# Mutating an antibody Fv against a Streptomyces SH3b domain-containing protein

The surface covered by this antibody Fv combined exposed aromatic rings, asparagines, a pair of aspartates and an arginine. It spanned strands, loops and a short helical stretch of the target, an SH3b domain-containing protein from Streptomyces.

Target: MRTHRALATATVLAATLTVSGITATTASATGAGAAAVTCSGWSHSVEDGRTGAVRASAAPAAVHTGPYGACTTVGTISDGVPIQYDCYVVNDYGNTWTWVHGFGWVFDDYLVGNGAYTHC

Starting Fv: VH: EVKLVESGGGLVQPGGSLRLACATSGFTFSFYSMSWVRQPPGKALEWLGFIRNIDIDGTTEYSASVKGRFTISRDNSQSSLYLQMNTLRAEDSATYYCARLRKGAKNPFDYWGQGTLVTVSA VL: DIVMTQSPSSLAVSAGEKVTMNCKSSQSLLFGSDGSYFLAWYQQKPGQSPKLLIYWASTRQSGVPDRFTGSGSGTDFALTISSVQAEDLAVYYCKQNYYPYTFGGGTKLEIK

All structures and outcomes here came from prediction, with no affinity measured. Numbering is sequential along each chain, not by an antibody scheme. Binder residues are marked heavy or light, and all others belong to the target. Each step began from the parent, the best design so far.

Initially, CDR-H2 lay over target Y93, N95, W97 and F107, CDR-H3 reached D92 and D108, and the light chain met Y117, N114 and R55.

## Step 1: light F31->R

Light F31, in CDR-L1, rested against target Y88 and Y117. Arginine was predicted to strengthen binding and was carried forward.

It only grazed Y117, and light L30 lost its hydrogen bond there. However, heavy A105 gained contacts with N95 and F107, and heavy K106 with D109, so the benefit may have come indirectly, through CDR-H3 settling differently.

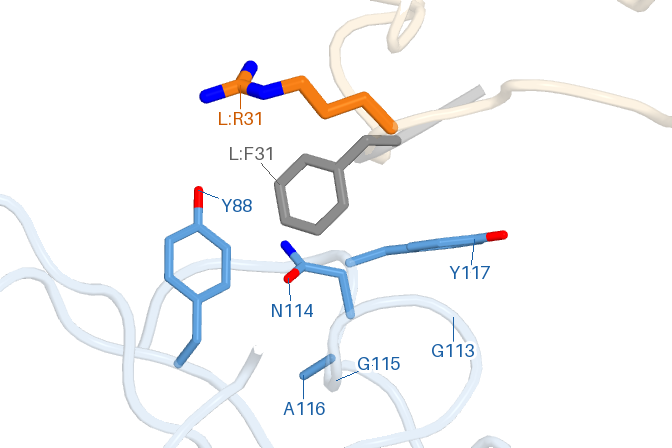
Light F31->R near target Y88 and Y117, with the old side chain gray, the new one orange and target residues blue. Throughout, dashed lines are the polar contacts of just the one model drawn; the text goes by what most predictions agree on, which may be fewer bonds.

## Step 2: heavy F50->I

Heavy F50, in CDR-H2, made marginal contact with target D109. Isoleucine was predicted to be tolerated, without benefit, and the parent stayed.

The smaller residue had no lasting target contact, while gains elsewhere came with losses. The ring probably contributed little directly.

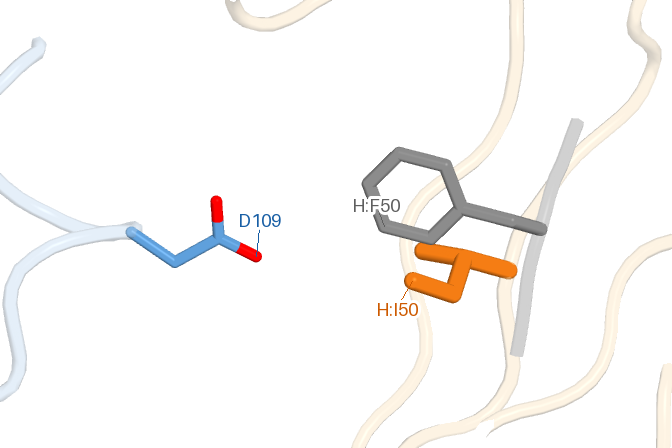
Heavy F50->I beside target D109.

## Step 3: heavy I56->M

In CDR-H2, heavy I56 sat against target W97 and F107. Predicted binding was essentially unchanged with methionine, which was not kept.

It retained both contacts and reached Y110. Either hydrophobic side chain seemed to suit this aromatic patch.

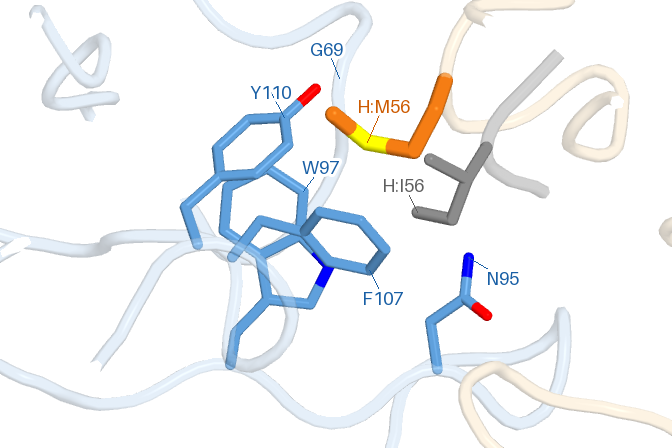
Heavy I56->M among target W97, F107 and Y110.

## Step 4: heavy K103->P and heavy A105->K

Both mutations fell in CDR-H3. Heavy K103 hydrogen-bonded to the D92 backbone and touched Y93, while heavy A105 touched F107 and bonded to N95 through its own backbone. The pair was predicted to be advantageous and became the parent.

Heavy P103 merely brushed G94, but heavy K105 lay along Y88 and T96, formed a salt bridge with D108, and hydrogen-bonded to the backbones of N114 and A116. Heavy G104 gained a backbone bond to G94. An acid flanked by backbone carbonyls is a natural site for lysine, and proline may have stiffened the loop, but their contributions were not separated.

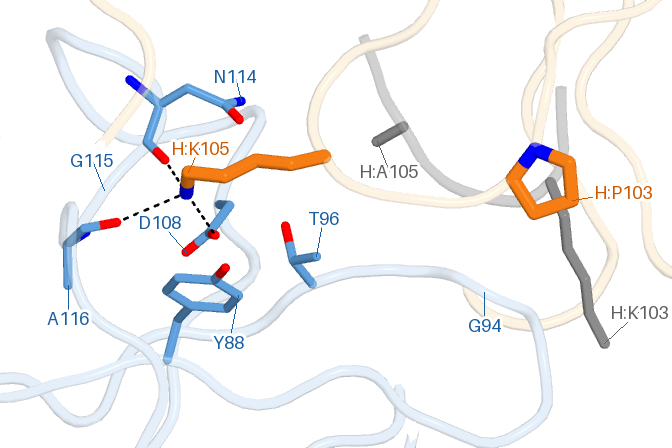
Heavy K103->P and A105->K near target G94, D108 and N114, with the old binder laid onto the new pose.

## Step 5: heavy D55->S and heavy K105->Y

Heavy D55, in CDR-H2, hydrogen-bonded to target G69, N91, N95 and W97, and heavy K105 paired with D108. Replacing both was predicted to weaken binding greatly, so the parent stood.

The complex could not be modelled reliably, leaving the new contacts unknown. Disrupting two polar networks at once was a plausible cause.

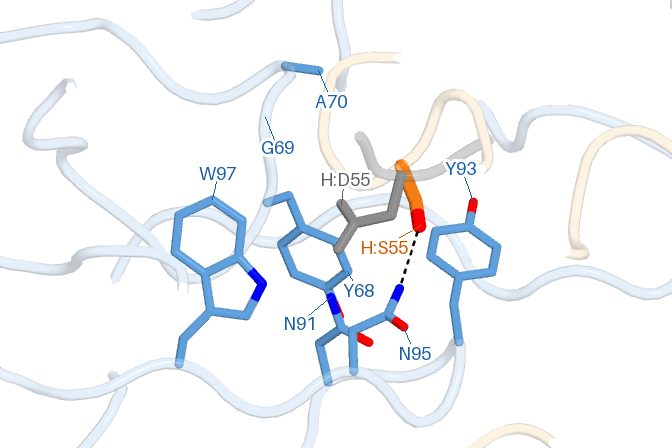
Heavy D55->S with target G69, N91, N95 and W97.

## Step 6: heavy T59->S and heavy G104->F

Heavy T59, in CDR-H2, skimmed target Y110, and heavy G104 shared a backbone hydrogen bond with G94. These mutations were predicted to be severely damaging and were dropped.

No dependable binding arrangement emerged. Phenylalanine may have strained CDR-H3, although an effect of the serine could not be excluded.

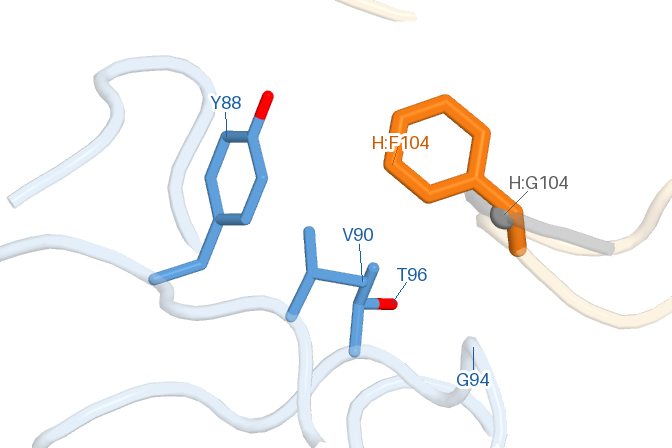
Heavy G104->F near target Y88, V90, G94 and T96.

## Step 7: heavy D55->H

Besides making its hydrogen bonds, heavy D55 nestled against target Y68, Y93 and N95. Histidine was predicted to weaken binding sharply and was discarded.

It kept a backbone bond to G69 and contact with Y93, but lost the bonds to N91, N95 and W97. Heavy I56 also left W97. This single mutation suggested that the site needs a compact carboxylate able to accept several hydrogen bonds.

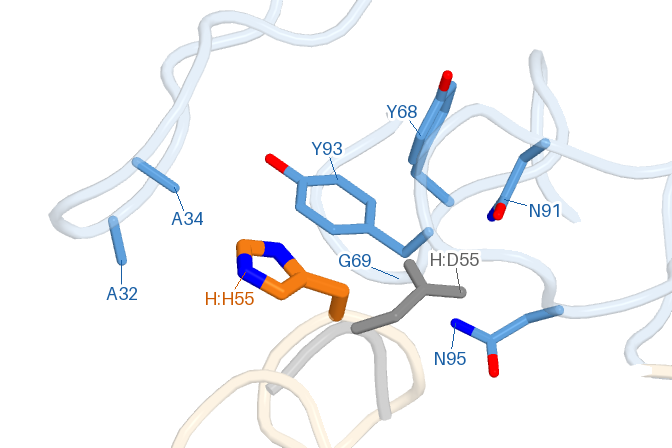
Heavy D55->H amid target G69, N91, Y93 and N95.

## Step 8: heavy I54->P and light L30->S

Heavy I54 in CDR-H2 leaned on target Y93, as light L30 in CDR-L1 did on Y117. The prediction was for much weaker binding, and the parent was retained.

Both replacements scarcely reached their tyrosines. Heavy D55 also lost its bond to W97, and heavy K106 its salt bridge with D109. Reduced hydrophobic contact, or a proline distorting CDR-H2, could have been responsible.

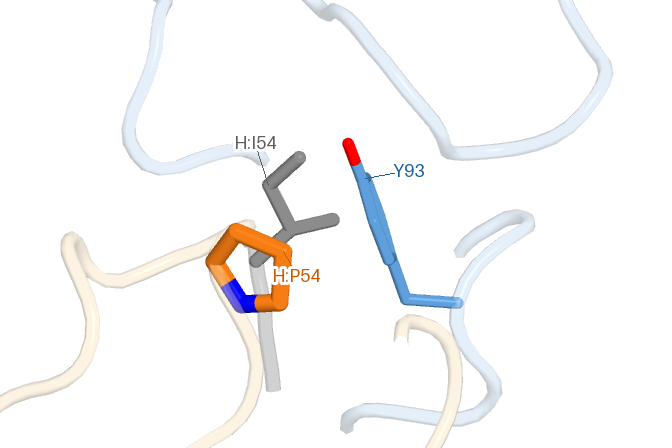
Heavy I54->P beside target Y93.

## Step 9: heavy T59->I and light G32->V

Heavy T59 lay at the fringe of target Y110, and light G32, in CDR-L1, at that of Y117. Together the mutations were predicted to be damaging, and neither was kept.

Both contacts remained faint, and light S33 lost a hydrogen bond to T118. Valine may have restricted the loop, but the contacts offered little explanation.

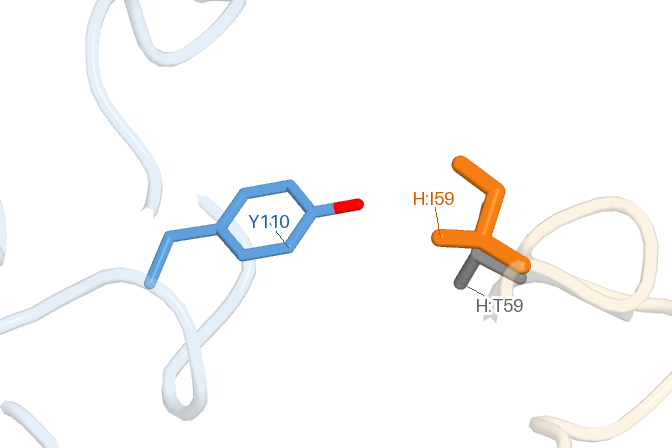
Heavy T59->I next to target Y110.

## Step 10: heavy I56->M

Heavy I56 still touched target W97 and F107 in the parent with the altered CDR-H3. Methionine was again predicted to be neutral and was set aside.

As before, it added Y110. Its greater flexibility may have offset the extra contact.

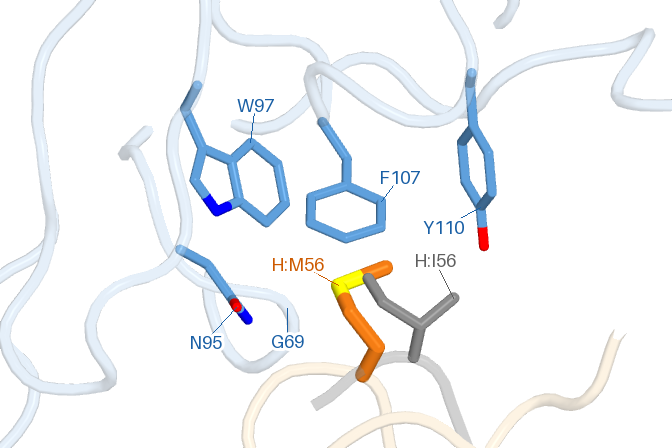
Heavy I56->M facing target W97, F107 and Y110.

## Step 11: heavy I56->M and light Y99->E

Heavy I56 met target W97 and F107, while light Y99, in CDR-L3, lay against R55. This combination was predicted to strengthen binding, and both mutations entered the parent.

Heavy M56 reached Y110, and light E99 kept the R55 contact while adding a salt bridge. Heavy K106 gained a backbone bond to N114, though it also came near the like-charged R55. Since methionine alone had made no difference on the same parent, glutamate probably supplied the gain, although it was never tried without methionine.

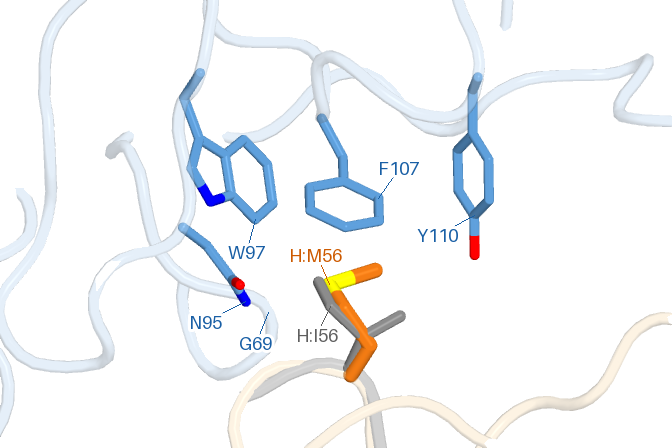
Heavy I56->M alongside target W97, F107 and Y110.

## Step 12: heavy F50->W and heavy D55->V

Heavy F50 hardly met target D109, whereas heavy D55 bonded to G69, N91, N95 and W97. Predicted to be highly damaging, the pair was rejected.

The Fv could not be placed with confidence. Valine's side chain cannot accept hydrogen bonds, which fitted the other losses at heavy D55, but tryptophan's bulk may also have mattered.

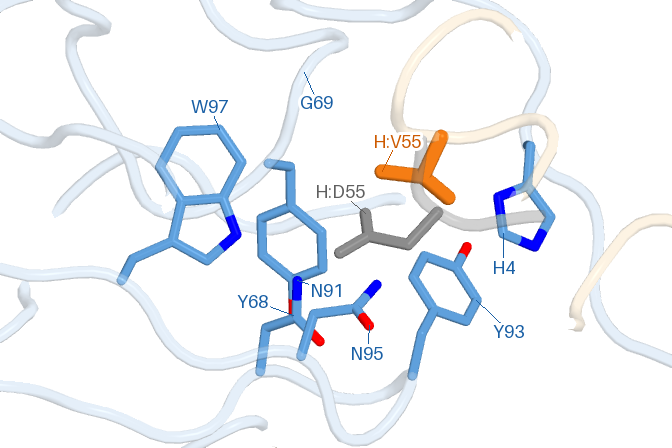
Heavy D55->V with target G69, N91, N95 and W97.

## Step 13: heavy G104->Y and heavy K105->H

Heavy G104 bonded to the target G94 backbone, and heavy K105 engaged D108, N114 and A116. Binding was predicted to weaken, so the parent remained.

Heavy Y104 preserved the G94 bond and added contacts with V90 and T96, so an aromatic ring could fit here in the model. Heavy H105 still met Y88, T96 and N114, but lost the D108 salt bridge and the A116 bond. Shorter and mostly uncharged, histidine was the likelier cause, though it was not isolated.

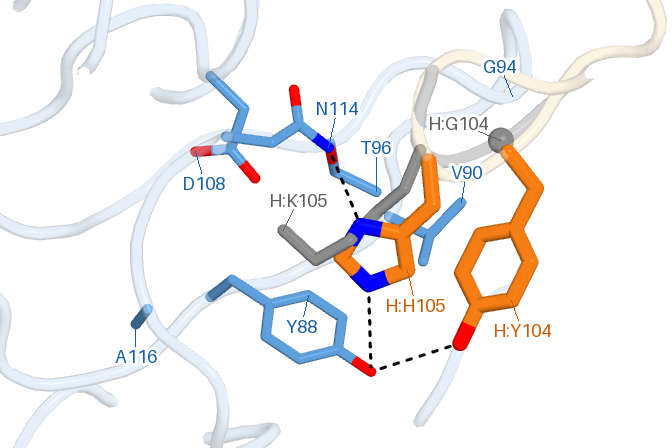
Heavy G104->Y and K105->H near target V90, T96 and D108, with the old binder laid onto the new pose.

## Step 14: heavy R52->G and light S33->D

Heavy R52, in CDR-H2, formed a salt bridge with target D109 and touched F107 and Y110, close to the like-charged R55. Light S33, in CDR-L1, grazed Y117. The mutations were predicted to weaken binding and were not adopted.

Glycine held no stable contact, light D33 settled against Y117, and the Fv shifted, costing hydrogen bonds to Y93 and W97. Losing arginine's contacts may have outweighed any relief of repulsion, though the aspartate could have contributed.

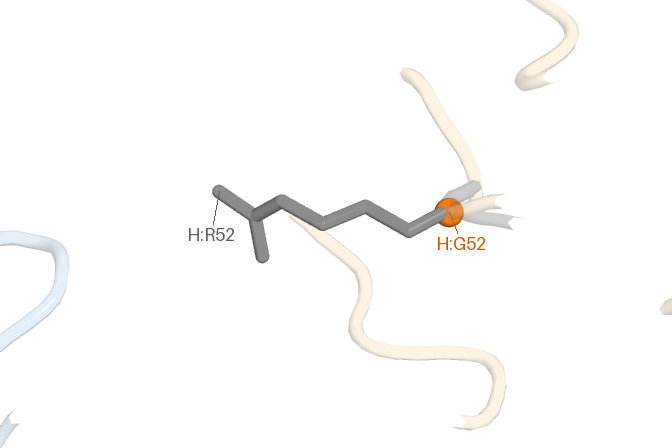
Heavy R52->G, with the old binder laid onto the new pose and no target residue close enough to draw.

## Step 15: light L30->V

Light L30 rested on target Y117. Valine was predicted to be tolerated but no better, leaving the parent in place.

The contact survived, suggesting that a smaller aliphatic side chain was enough.

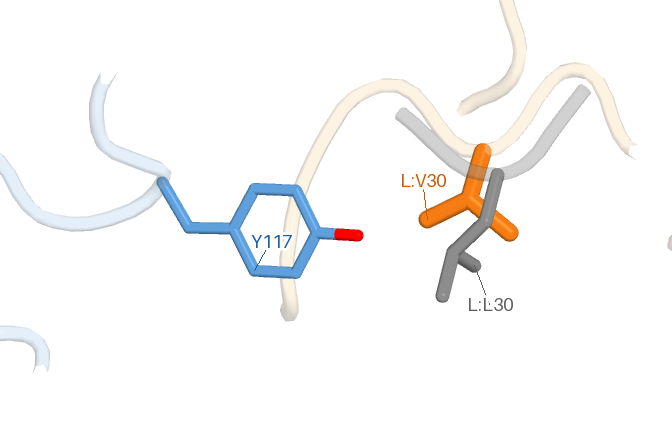
Light L30->V beside target Y117.

## The final design and what the target favors

The best design came from step 11 and carried heavy I56->M, K103->P and A105->K with light F31->R and Y99->E. It was predicted to bind far more strongly than the start, with a confidently modelled interface.

Final Fv: VH: EVKLVESGGGLVQPGGSLRLACATSGFTFSFYSMSWVRQPPGKALEWLGFIRNIDMDGTTEYSASVKGRFTISRDNSQSSLYLQMNTLRAEDSATYYCARLRPGKKNPFDYWGQGTLVTVSA VL: DIVMTQSPSSLAVSAGEKVTMNCKSSQSLLRGSDGSYFLAWYQQKPGQSPKLLIYWASTRQSGVPDRFTGSGSGTDFALTISSVQAEDLAVYYCKQNYEPYTFGGGTKLEIK

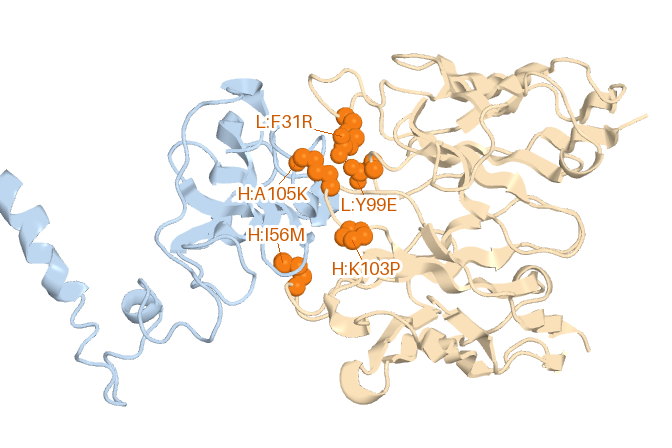
The final complex, with the target pale blue, the binder pale orange and side chains that differ from the start as orange spheres.

The predictions favored an interface carried by CDR-H2 and CDR-H3. The clearest preference was for aspartate at heavy 55, bonding to target G69, N91, N95 and W97. Paired mutations also pointed to complementary charges: lysine at heavy 105 for D108 (introduced with proline at heavy 103), arginine at heavy 52 for D109, and glutamate at light 99 for R55.

Against the target's rings, the models favored hydrophobic side chains: isoleucine at heavy 54, isoleucine or methionine at heavy 56, and leucine or valine at light 30. Light 31 was an exception, faring better as arginine than as phenylalanine.

The predictions argued most firmly against replacing heavy D55. With less certainty, because those mutations came in pairs, they also discouraged removing the salt bridges, thinning the contacts with target Y93 and Y117 together, and putting bulky residues in place of heavy G104 or light G32.